The target is a bacterial O-methyltransferase domain-containing protein.

Target sequence: MRECFLHLTAAVKKGGTATSDEGTVSHDNPVWVAFARSMAPMMYLPAQLLAGLVGGDGGDPQKPLRVLDVAAGHGVFGIAVAQKYPRAHVTALDWGNVLAVAAENAAAAGVADRHALLPGSAFDLDWGGPYDAVLLTNFLHHFDLPTCTLLAKKARAALAPGGRAVTLEFVPNSDRVTPPPTAAFALTMLATTARGDAYTFAEYEPVFRDAGFARSEFHPLPPTTQQAVVSFVT

Starting binder: QRLSPEELVDRFIDALRRGDYEGADELLERLREYMSPVELLRAARQAVLRHPDEEDRILFARHFARFFMDGRF

Every structure and outcome here is a model's prediction, and none has been measured in an experiment.

What happens with arginine in place of Ala61, in the binder's fourth helix? The design comes out behind the starting binder in the prediction. The swap trades a small nonpolar side chain for a long, charged one, but neither version settles reliably on the target, so contacts cannot explain the loss. The starting binder remains the reference, the best design so far and the basis for the next step.

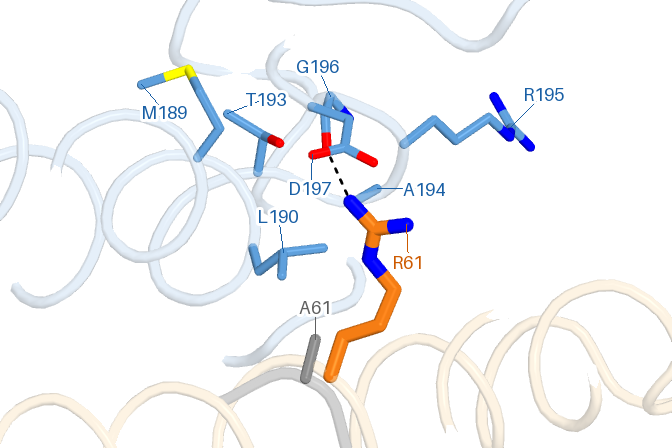
Arginine in place of Ala61, with the old binder laid onto the new pose, the old side chain gray, the new one orange, and target residues including Leu190, Thr193 and Asp197 blue. The close-ups each come from a single predicted structure, whose polar contacts are dashed; a bond that most other predictions lack is treated as absent in the text.

How about leucine in place of Ala61? The modelled interaction is about as strong as before. Where alanine had no dependable placement, leucine rests against the target's Leu8, Leu187 and Ala191. This nonpolar patch looks like a chemical match, but the contacts bring no clear gain, and the swap is not kept.

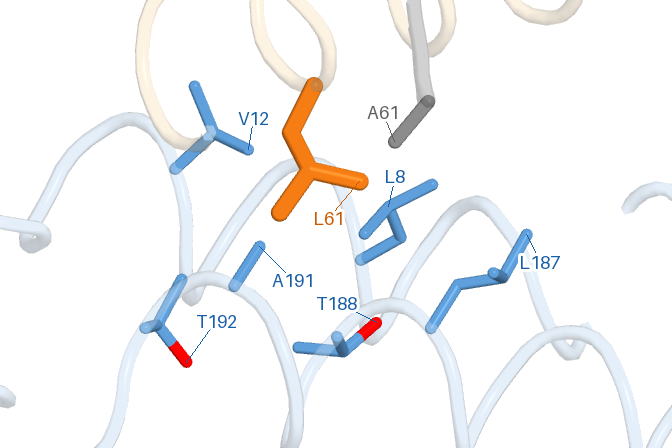
Leucine in place of Ala61, with the target's Leu8, Leu187 and Ala191.

What does glutamate in place of Arg45, in the binder's third helix, do? This design is expected to be a weaker binder. The swap turns a positive charge negative, but with the binding position uncertain before and after, no particular contact can be blamed. Arginine stays.

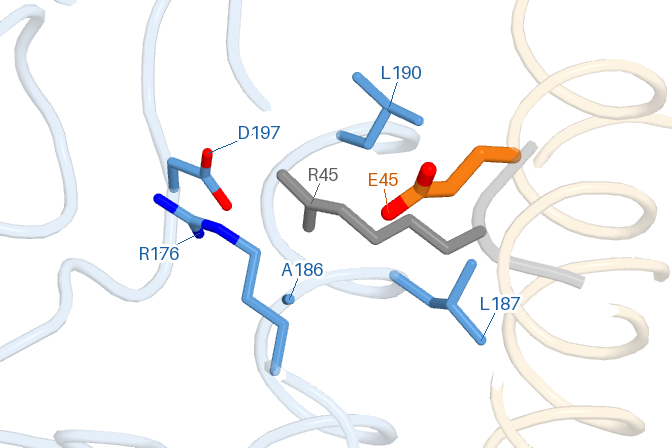
Glutamate in place of Arg45, with the target's Arg176, Leu190 and Asp197.

What comes of phenylalanine in place of Arg57, in the binder's fourth helix? The prediction is about level with the reference. Neither the charged side chain nor the aromatic ring gives a trustworthy arrangement on the target, and the swap is dropped.

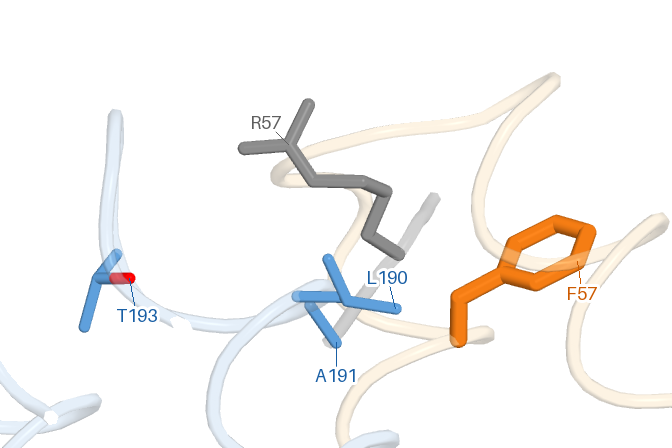
Phenylalanine in place of Arg57, with the target's Leu190, Ala191 and Thr193.

Further along that helix, what about histidine in place of Phe68? Predicted binding is essentially unchanged. The ring becomes smaller and more polar, while the binder's placement remains unresolved. Phenylalanine stays.

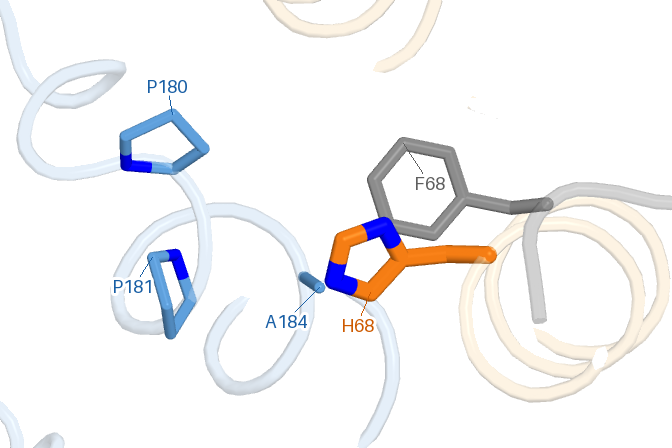
Histidine in place of Phe68, with the target's Pro180, Pro181 and Ala184.

How does the binder fare with arginine in place of Glu55, also in the fourth helix? It comes out neither ahead nor behind in the prediction. There are no reliable contacts to compare across this charge reversal, and the reference stands.

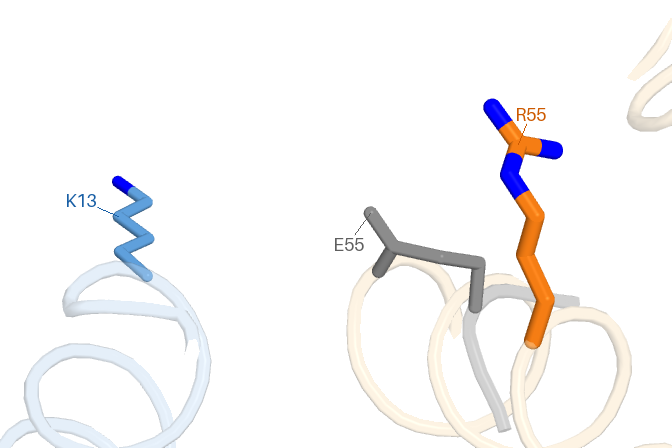
Arginine in place of Glu55, with the target's Lys13.

What follows from tyrosine in place of the binder's Arg45? The modelled interaction gets weaker, and the swap is discarded. Again, neither version docks convincingly. Since an acidic and an aromatic replacement both lose ground, arginine's positive charge may matter here, though that is only an inference.

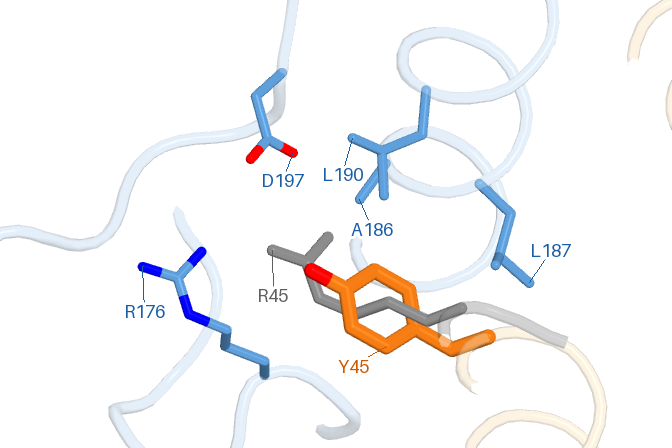
Tyrosine in place of Arg45, with the target's Arg176, Leu190 and Asp197.

What is the effect of alanine in place of Met69, in the binder's fourth helix? The design is expected to bind about as well as the reference. Trimming this flexible side chain to a methyl group leaves the binding position unsettled, and methionine is retained.

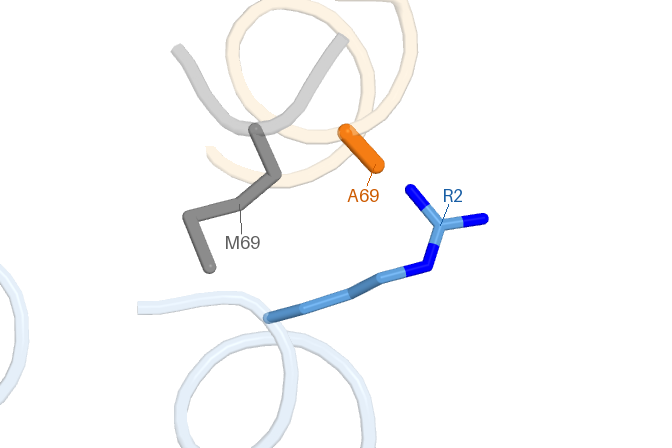
Alanine in place of Met69, with the old binder laid onto the new pose and the target's Arg2 shown.

And leucine in place of Glu54, early in the same helix? Modelled binding holds about steady. A nonpolar side chain replaces an acidic one, but neither has an identifiable partner on the target. The starting binder is still the reference.

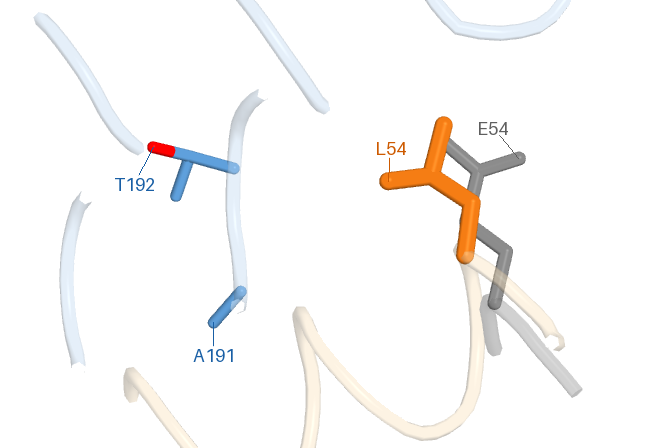
Leucine in place of Glu54, with the target's Ala191 and Thr192.

What happens with valine in place of the binder's Ala61? This design comes out ahead in the prediction and becomes the new reference. The previously unsettled binder now has a defined position, with valine against Leu187 and Ala191, about one turn apart on a target helix. A compact nonpolar side chain seems to suit this spot, perhaps covering more than alanine while fitting more easily than leucine. The contacts alone do not explain valine's advantage, since leucine reaches both residues too.

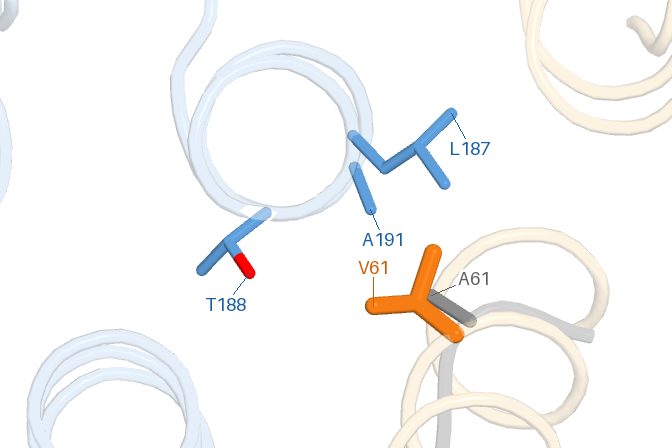
Valine in place of Ala61, with the target's Leu187, Thr188 and Ala191.

With Val61 present, what does phenylalanine in place of the binder's Arg57 do? The modelled interaction gets much weaker. In the reference, arginine lies against the target's Ala191, whereas with phenylalanine the binder no longer has a reliable placement. A rigid ring may fit poorly where a flexible chain can adapt, so arginine stays. The same swap made little difference earlier, probably because there was no settled interface to disrupt.

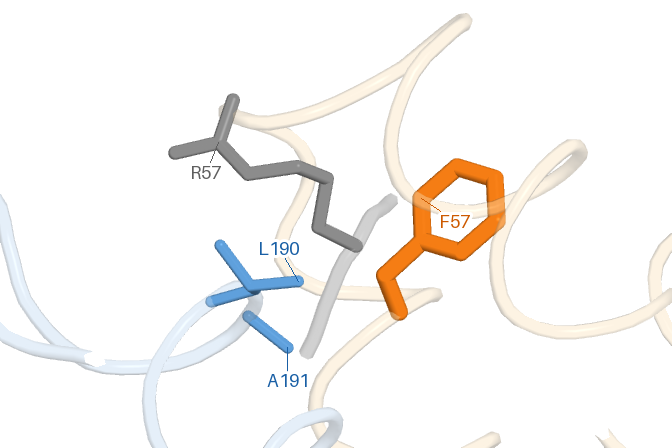
Phenylalanine in place of Arg57, with the target's Leu190 and Ala191.

How about valine in place of the binder's Phe68? The design is expected to be a weaker binder, and the swap is rejected. Phenylalanine has no consistent target contact in the reference, and valine only grazes the target's Ala184, so the contacts leave the loss unexplained. Valine's lower preference for helices could play a part.

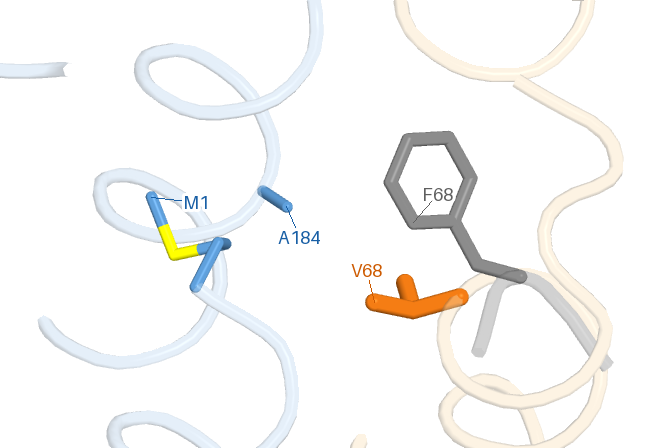
Valine in place of Phe68, with the target's Met1 and Ala184.

What comes of glutamine in place of the binder's Glu54? The design comes out far ahead in the prediction and takes over as the reference. Glutamate only brushed the target's Ala191, while glutamine forms a hydrogen bond to that residue's backbone. Elsewhere, the binder's Ile58 now meets Ala191, and its Val61 reaches the target's Leu8.

Glutamine's amide can donate a hydrogen bond to a backbone carbonyl, which a charged glutamate cannot, and this plausibly seats the helix better. Leucine, which cannot donate one either, made little difference here, although it was tried before Val61 arrived.

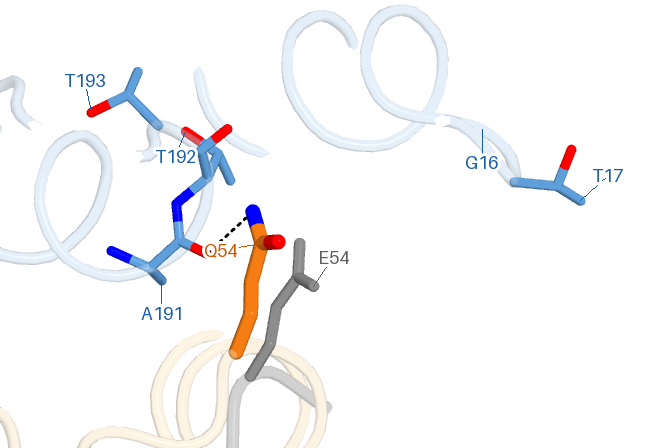
Glutamine in place of Glu54, with the target's Ala191, Thr192 and Thr193.

What about glutamine in place of the binder's Val61? This is expected to be a much weaker binder. Valine touches the target's Leu8, Leu187 and Ala191. Glutamine keeps the latter two and adds contact and a hydrogen bond with Thr188, but gives up Leu8. The wider interface shifts too: the binder's Phe68 and Met69 gain the target's Ala184 and Leu6, respectively, while its Val38 and Arg62 lose the target's Thr178 and Leu8.

The likely lesson is that a hydrogen bond does not repay putting a longer, polar group into this nonpolar patch, which agrees with arginine's poor showing here. Valine stays.

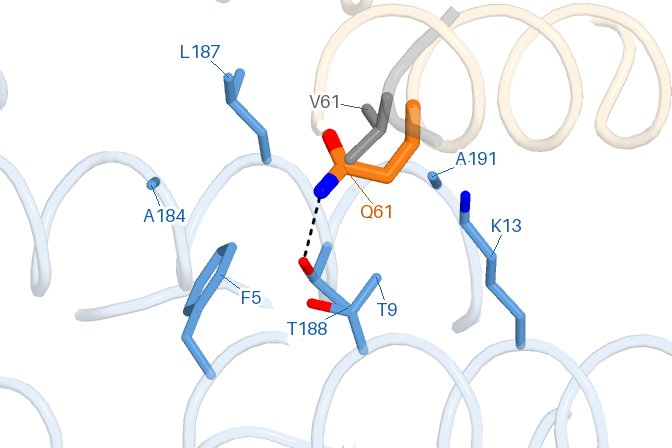
Glutamine in place of Val61, with the target's Leu187, Thr188 and Ala191.

What does methionine in place of Ala44, in the binder's third helix, do? The modelled interaction gets stronger, and this design becomes the reference. Both side chains sit against the target's Leu187, so the gain involves no new partner at this position. Methionine is longer and flexible, and may cover that leucine's hydrophobic surface more fully.

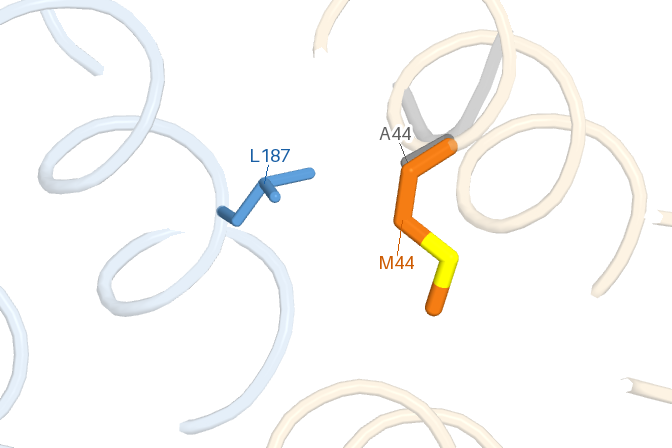
Methionine in place of Ala44, with the target's Leu187.

How does leucine in place of Ile58, in the binder's fourth helix, fare? It finishes about even with the reference in the prediction. Isoleucine leans on the target's Ala191, whereas leucine leans on the target's Leu8. One nonpolar contact apparently serves about as well as the other, and isoleucine is retained.

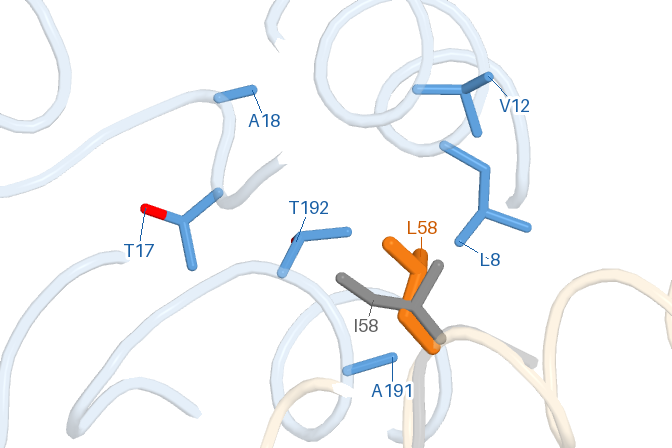
Leucine in place of Ile58, with the target's Leu8 and Ala191.

The best design overall carries Met44, Gln54 and Val61. It is expected to be a much stronger binder than the starting design, and its interface is modelled with confidence.

Final binder: QRLSPEELVDRFIDALRRGDYEGADELLERLREYMSPVELLRAMRQAVLRHPDQEDRILFVRHFARFFMDGRF

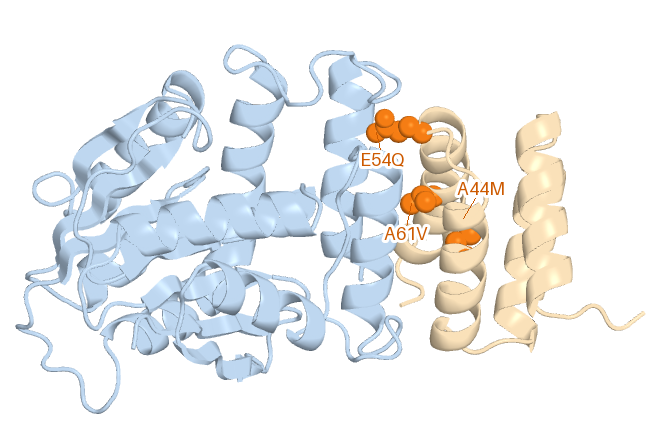
The whole final complex, with the target pale blue, the binder pale orange, and the changed side chains Met44, Gln54 and Val61 as orange spheres.

The predictions favor a binder whose third and fourth helices cover the target's nonpolar surface around Leu187, Leu190 and Ala191 and extend to Phe5 and Leu8. Binder position 61 does best with compact valine, which in the final model touches the target's Phe5, Leu187 and Ala191. Position 44 prefers methionine to alanine against the target's Leu187, and position 58 accepts isoleucine or leucine. The binder's Val38, Leu41, Val48, Leu49, Phe64 and Ala65 add nonpolar contacts, though no swap tests them.

Polar groups are favored where they have a suitable partner. In the final model, the binder's Gln54 and Arg57 form hydrogen bonds to the target backbone at Ala191 and Leu190, respectively. The binder's Arg45 makes a salt bridge with the target's Asp197, despite lying near the like charge of the target's Arg176. The predictions argue against arginine or glutamine at binder position 61, glutamate or tyrosine at 45 and, once the interface has formed, phenylalanine at 57 or valine at 68.